Reshaping a nanobody against the mRNA interferase HigB

The starting design is a nanobody with this sequence: QVQLVESGGGLVQAGGSLRLSCAASGFTLSSGNTYWYRQAPGKEREWVAAIRGRRGTTRYADSVKGRFTISRDNAKNTVYLQMNSLKPEDTAVYYCNVETFDSRGTQTIYWGQGTQVTVSA

Its target, HigB, has this sequence: MRVISKKALLDFIKRHPGARSALLTWYSLAQACLAYGYNDLKQTFAGVDYVPPQYTVFDVGGNRFRIVAAIHYNRQSIFVRHVMTHAEYDLWTRKNLNS

This is the structural model for those sequences.
């Protein structure tokens, strides 16, 4: 699938150099992945969750990092919305997903 | 209102058959993906069968190939799992899982409540 964009990952790596190996591995897996729905993603990504209404969230680097994505399966495109530490993600969910 | 309703579970002897139904209301199954999962007590939920896309391409877990058949009736907006030659190890709660897509390709996922299947020796 197309990952939009690698820049979001590289910017996070600048702030968190220890994330480099995990995020670039994720990037390679995401590019090689042919998924036509969330269930196909789970065959490639052990740590992936569907977060309604619009997010797919990837656990990366042994639960240390999160990638929040919007995926358009008809375009085979993964839009990276956020790249976070686990702690940043927990805060983000309280502000954005609690209703 | 949006719902998935599973039915057709029950108690059956080994070698018997059951047909599970997954009926959708409030959204259309015909262009989406439908999966059957099952979960036995103390085990993780496992994939069983899938029917995918407008063409209705089917896939099966190795443990059920040749015994189970997934099908879709688009007019009734319902997916079926025909389970033949049932074994005690098929005992589980069976869940319907549906992936729908809007015009942008954004996915929405629905789960049913589950239906119990018990296969006695």

Every verdict on binding here comes from a prediction, and the structures too are computed rather than measured. Numbering runs sequentially along each chain, not by an antibody scheme.

The nanobody gathers Y35, Y37, N97 and E99 around target N39, while its CDR2 residue R52 forms a salt bridge with target D40. Its CDR3 loop lies along target Y38, Y50, Q54, Y73 and N74. This design is the first incumbent, meaning the best so far. Each mutant is built from the incumbent and compared with it.

Problem. Say what Y35L+N97T+G105P does to the predicted interaction with HigB.

Solution. It loosens the interaction and is dropped. In the incumbent, Y35 rests against target N39, N97 hydrogen-bonds to it, and G105 pairs backbones with target Y73. The mutant cannot be placed reliably. Proline lacks an amide hydrogen and restricts the backbone, so it may spoil that pairing, though any of the mutations could contribute.

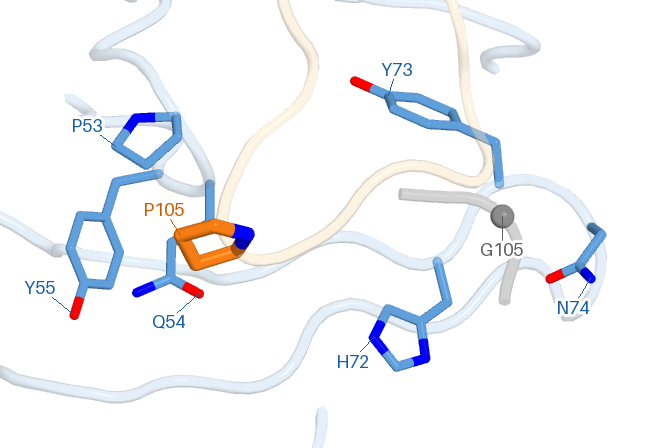
G105P is overlaid on the earlier pose near target H72, Y73 and N74, with the old residue gray, the new one orange and the target's residues blue. Each close-up shows one of several predicted models, with close polar atoms joined by dashes; the text goes by what most predictions agree on, which may be fewer bonds.

Problem. Does R52F+T106N bring about stronger predicted binding than the incumbent's?

Solution. No, modelled binding weakens, and the incumbent stays. Phenylalanine cannot keep the salt bridge to target D40, and asparagine puts a more polar group where binder T106 leans on target Q54. Without a dependable structure, neither explanation can be confirmed.

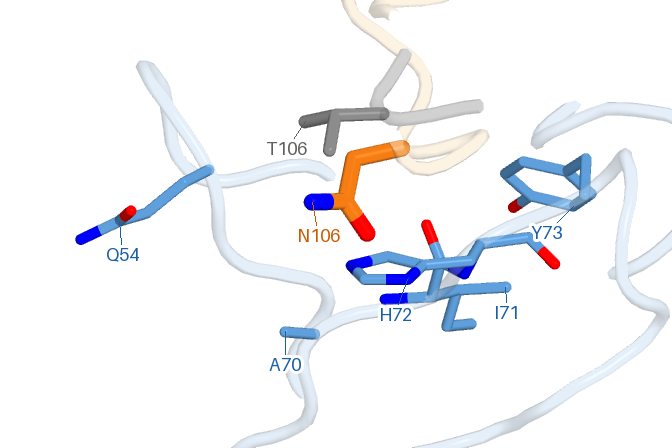
T106N is superimposed on the earlier pose beside target Q54, A70, I71 and H72.

Problem. What would you expect N97H+R104S to do to the strength of binding, if anything?

Solution. Probably weaken it, the prediction says, so neither mutation is kept. Binder N97 hydrogen-bonds to target N39, whereas R104 only grazes target H72 and N74. That makes the bulkier histidine the likelier culprit, although the mutant's position is uncertain.

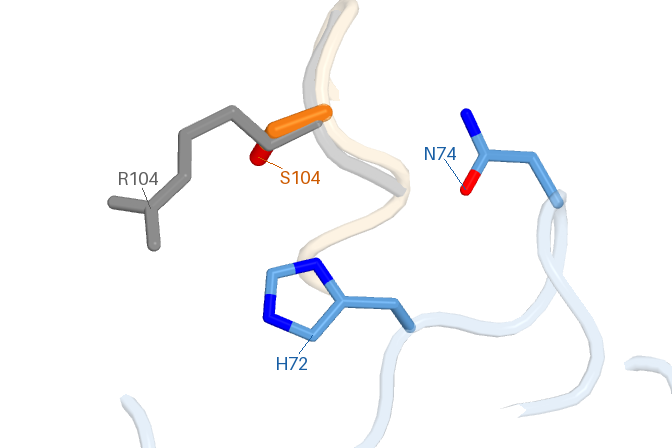
R104S is shown with target H72 and N74.

Problem. Is R104H+G105N+I109Q harmful or helpful?

Solution. Harmful, by the prediction, and it is set aside. No trustworthy pose emerges. Binder R104 has little contact to lose, but G105 bonds to the backbone of target Y73, and I109 lies against target Y38 and Y50. Polar glutamine may suit those rings less well than isoleucine does.

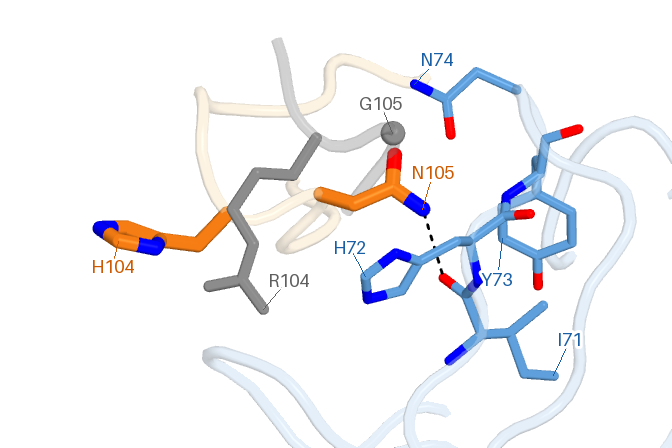
G105N and R104H appear with target I71, H72, Y73 and N74.

Problem. With F101H+I109V, is the binder predicted to become less sticky toward HigB?

Solution. Yes, less sticky in the model, so the incumbent stands. Binder F101 meets target Y73, and I109 meets target Y38 and Y50. A more polar ring and a shorter aliphatic chain plausibly cover these tyrosines less well, but the new contacts are unresolved.

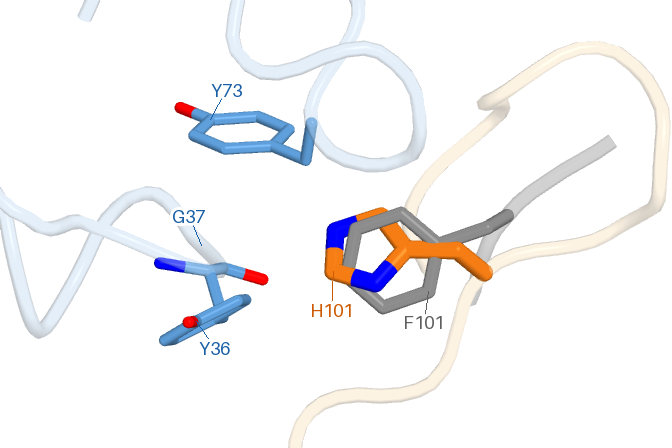
F101H is shown beside target Y36, G37 and Y73.

Problem. If I introduce Y35Q, does predicted binding go down?

Solution. No, it is predicted to go up, and this mutant becomes the incumbent. Glutamine at this CDR1 position sits against target N39, as tyrosine does. Meanwhile binder N97 and E99 lose hydrogen bonds to that side chain, and Y37 loses its packing there. The contacts do not explain the gain.

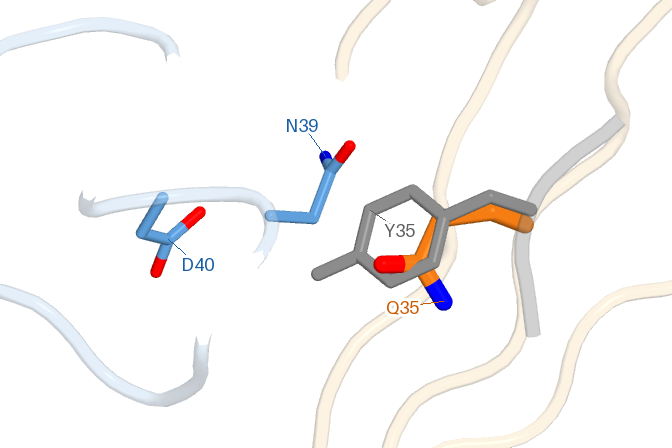
Y35Q is shown with target N39 and D40.

Problem. Say what N33Q+E99F+G105H does to the modelled interaction.

Solution. It loosens the interaction greatly and is discarded. In the incumbent, N33 hydrogen-bonds to the backbone of target Y36, and E99 to that of target Y38 and N39. A phenyl ring cannot make such bonds, and histidine may crowd the backbone pairing with target Y73. The mutant finds no convincing placement.

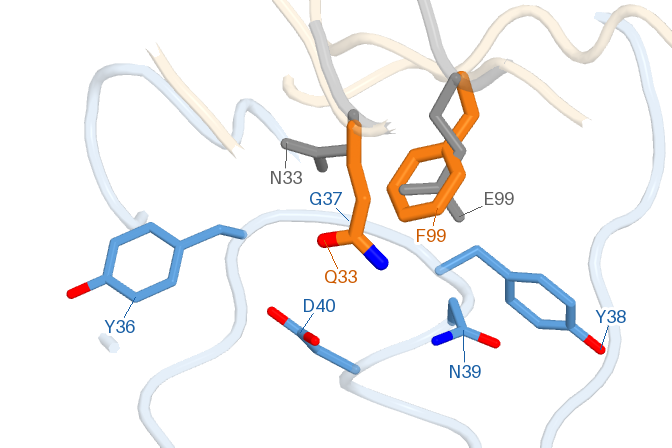
E99F and N33Q are laid over the earlier pose beside target Y36 through D40.

Problem. Does E99D+R104L+G105F bring about stronger computed binding?

Solution. No, computed binding weakens sharply, and nothing is carried forward. Aspartate keeps the charge of binder E99 but may fall short of the backbone of target Y38 and N39. Phenylalanine adds bulk where G105 approaches target Y73, while R104L alters a marginal contact. With the pose in doubt, blame cannot be apportioned.

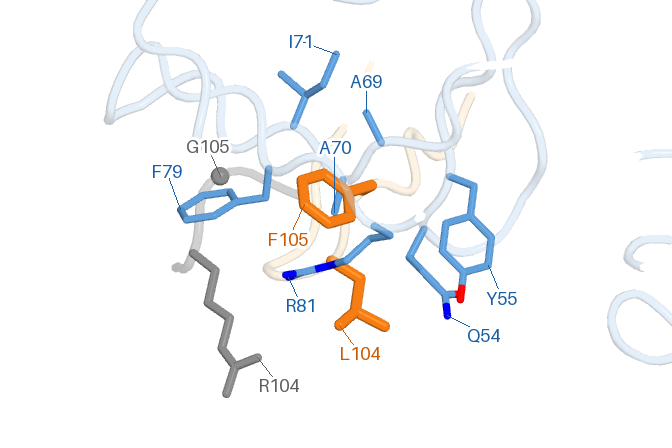
G105F and R104L are overlaid on the earlier pose, with target Q54, Y55, I71, F79 and R81 among the residues drawn.

Problem. What would you expect R52Y+R104D+T106L to do to binding strength?

Solution. The prediction is that it strengthens binding, and all three mutations are kept. Binder Y52 gives up the salt bridge but lies against target Y36 and D40 and hydrogen-bonds to target N39. D104 turns a glancing contact into a backbone hydrogen bond with target H72. Where the incumbent's T106 only brushes the surface, L106 settles against target Q54, A70 and H72, suggesting that a larger nonpolar chain fills this patch better. Binder Q35 and D102 also gain hydrogen bonds, to target N39 and Q54 respectively. No single mutation can claim the credit.

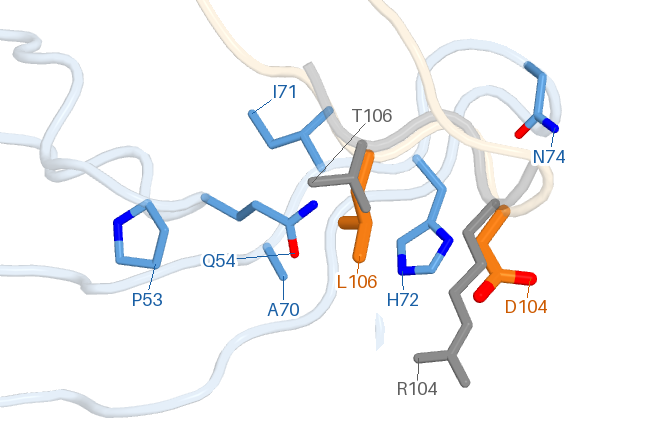
T106L and R104D appear with target Q54, A70, I71, H72 and N74.

Problem. Is Q107V+T108D harmful or helpful?

Solution. Helpful, as computed, and the pair joins the incumbent. Binder V107 gives up glutamine's contacts with target Y38, but keeps the backbone bond to target Y50 and nestles against both Y50 and Y73, whose rings plausibly welcome a nonpolar neighbor. D108 packs against and hydrogen-bonds to target Q54, which threonine hardly reaches. Binder D104 adds a backbone bond to target N74 and L106 reaches target I71, while binder Q35 and W47 lose some contact with target N39.

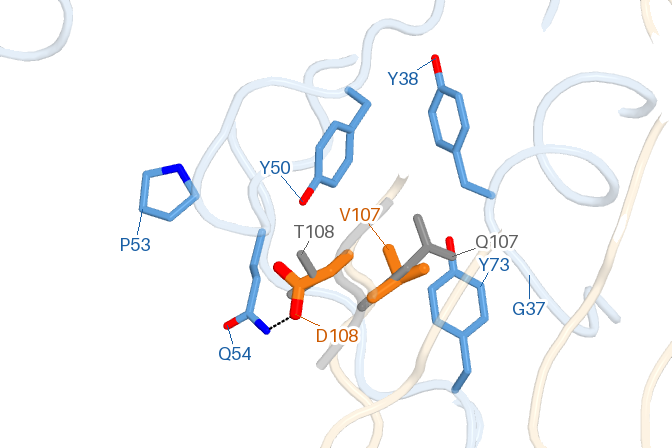
Q107V and T108D are shown with target Y38, Y50, Q54 and Y73.

Problem. With Q35Y, does the modelled binder become less sticky?

Solution. Yes, it is predicted to be far less sticky, so Q35 stays. Either side chain rests on target N39. Binder Y52 gains a hydrogen bond to target D40, and N97 and E99 regain theirs to target N39, while D104 loses its backbone bond to target N74. These shifts do not account for so large a drop.

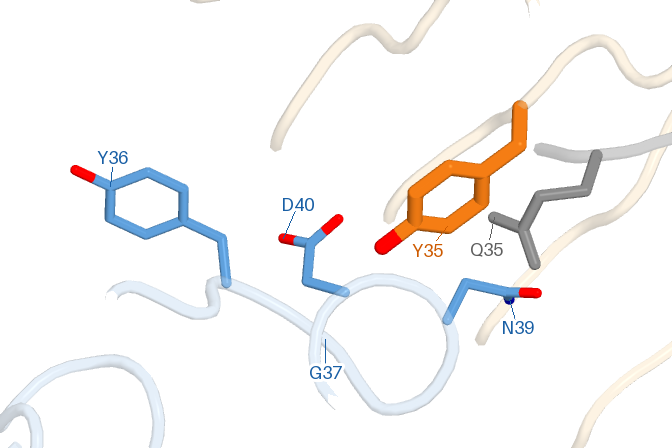
Q35Y appears beside target Y36, G37, N39 and D40.

Problem. If I introduce G105K+V107I, does computed binding go down?

Solution. Yes, it drops steeply in the prediction, and the mutant is rejected. Both mutations enlarge residues whose backbones bond to the target, G105 to target Y73 and V107 to target Y50. Crowding is a reasonable guess, but there is no reliable pose to show it.

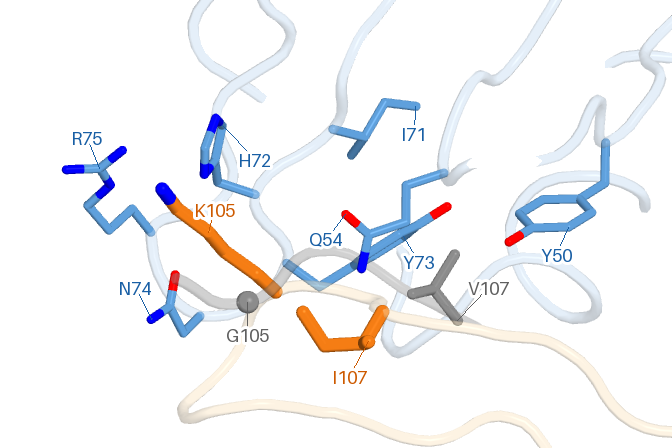
V107I and G105K are superimposed on the earlier pose near target Y50, H72, Y73 and N74.

Problem. Say what L106Y+D108T does to the predicted interaction.

Solution. It loosens the interaction a great deal, leaving the incumbent in place. Binder Y106 keeps leucine's contacts with target Q54, A70 and H72 but misses I71. T108 lets go of target Q54 and merely skims target Y50. Binder D102 also loses its bond to target Q54, and D104 its bond to target N74. New contacts from binder Q35 and W47 apparently cannot offset this fraying along CDR3.

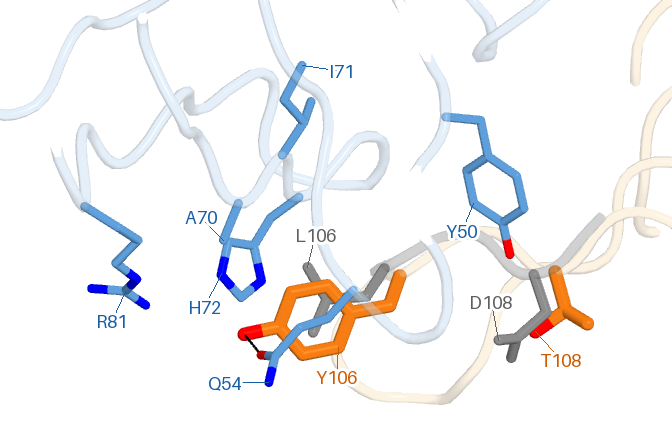
L106Y and D108T are shown with target Y50, Q54, A70, I71 and H72.

Problem. Does Q35Y+R55D bring about stronger predicted binding than the incumbent's?

Solution. Yes, stronger binding is predicted, and both mutations are adopted. Binder Y35 keeps the contact with target N39, N97 bonds to that residue again, Y52 bonds to target D40, and R54 comes to rest on target Y36. D104 loses its backbone bond to target N74. Since Q35Y alone does badly on the same incumbent, R55D makes the difference, yet neither residue at 55 touches HigB steadily. The effect may be indirect, perhaps through the charge or shape of the arginine-rich CDR2.

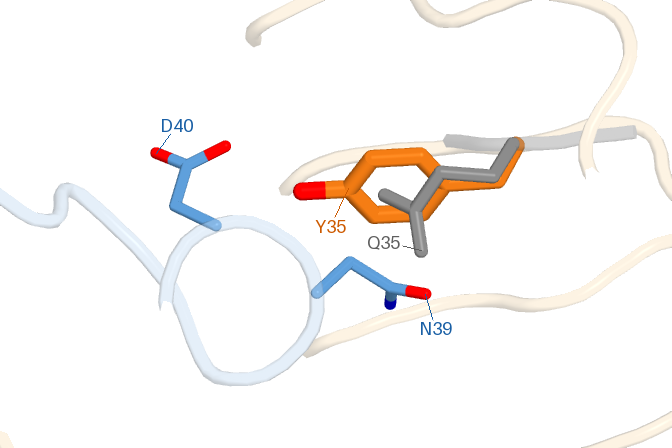
Q35Y is shown with target N39 and D40.

Problem. What would you expect R54I+E99H to do to binding strength, if anything?

Solution. The expected result is much weaker binding, so the incumbent remains. Binder R54 lies on target Y36, and E99 fits against target G37 and Y38 while hydrogen-bonding to Y38 and N39. Histidine probably cannot mimic that carboxylate, though the mutant's pose is unsettled and R54I may also cost something.

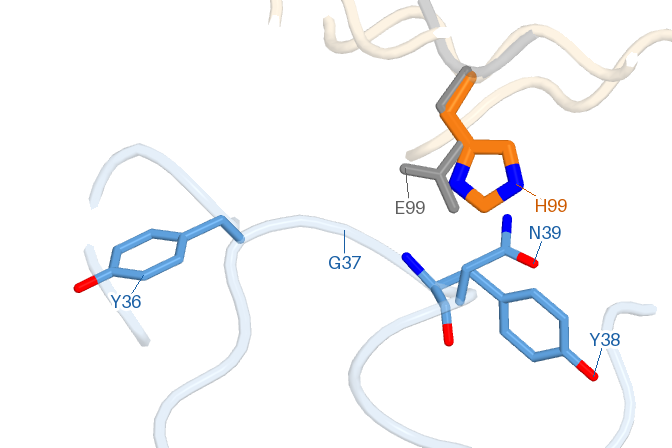
E99H is overlaid on the earlier pose beside target Y36 through N39.

Problem. Is F101S harmful or helpful?

Solution. Very harmful, by the prediction, and F101 is retained. The binder's ring covers target G37 and Y73, whereas serine makes no lasting contact. Binder Y37 and V107 also lose their packing on target N39 and Y50 respectively, although D108 gains a bond to the latter. This lone mutation suggests that the ring both buries surface and supports the surrounding fit.

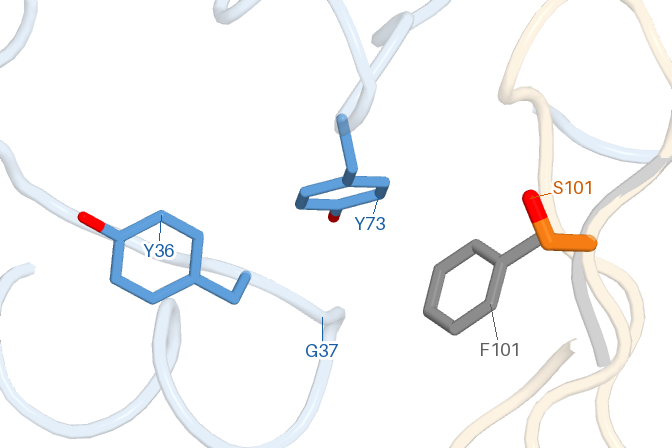
F101S appears with target Y36, G37 and Y73.

Problem. With E99Q+S103R, is the binder expected to become less sticky?

Solution. Yes, much less sticky in the model, and the pair is dropped. Glutamine has glutamate's reach without its charge, which may matter for bonding to the backbone of target Y38 and N39. Arginine could also disturb the backbone bond from binder S103 to target N74. The complex is too uncertain to tell.

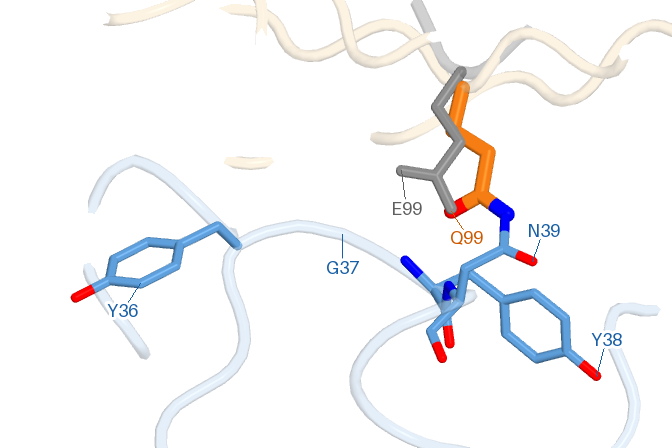
E99Q is laid over the earlier pose near target Y36 through N39.

Problem. If I introduce D102S+G105N, does modelled binding go down?

Solution. Yes, a large fall is predicted, and the incumbent holds. Binder S102 loses aspartate's hydrogen bond to target Q54. N105 loses the backbone pairing with target Y73 and only grazes target I71 and H72. Binder S103 and D104 lose their backbone bonds too, although D104 finds new contact with target N74. The loop seems to slip out of register.

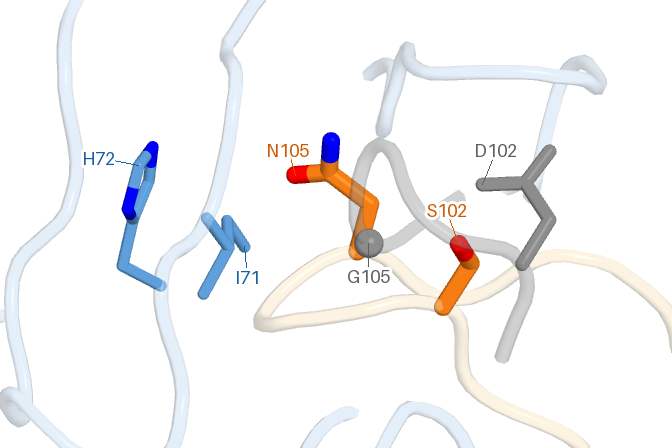
G105N and D102S are shown near target I71 and H72, with the old binder laid onto the new pose.

The best design overall carries R52Y+R55D+R104D+T106L+Q107V+T108D, with position 35 back at tyrosine. Its interface is modelled with confidence, and it is predicted to bind far better than the start. Its sequence is: QVQLVESGGGLVQAGGSLRLSCAASGFTLSSGNTYWYRQAPGKEREWVAAIYGRDGTTRYADSVKGRFTISRDNAKNTVYLQMNSLKPEDTAVYYCNVETFDSDGLVDIYWGQGTQVTVSA

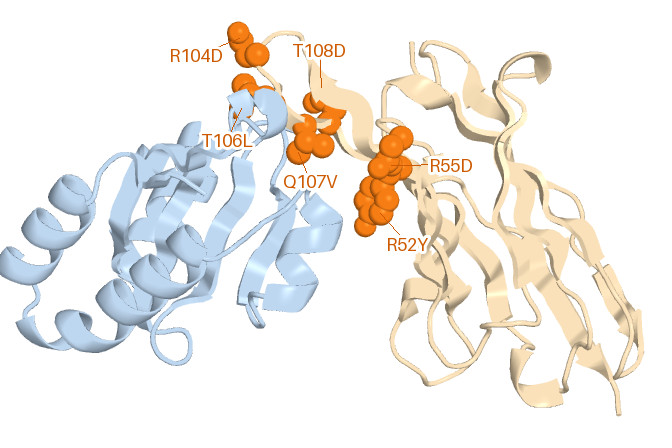
The whole final complex shows HigB in pale blue and the nanobody in pale orange, with side chains that differ from the start as orange spheres.

The predictions favor a binder that holds two neighboring regions of HigB. At target Y36 through D40, they favor hydrogen-bonding side chains at binder N33, Y37, Y52 and N97, with glutamate at 99 reaching the target backbone. Position 35 depends on context: glutamine does better alongside R55, while tyrosine does well alongside D55.

Along CDR3, they favor backbone bonds from binder residues 103 through 105 to target H72 through N74, with glycine at 105. Nonpolar F101, V107 and I109 cover the target's tyrosines, L106 lies against target A70 through H72, and binder D102 and D108 engage target Q54.

The clearest thing to avoid is a small polar residue in place of binder F101. Every mutant that replaces binder N97, E99, G105 or I109 also fares worse, always with other mutations present, so the predictions favor leaving those residues alone without establishing what each is worth.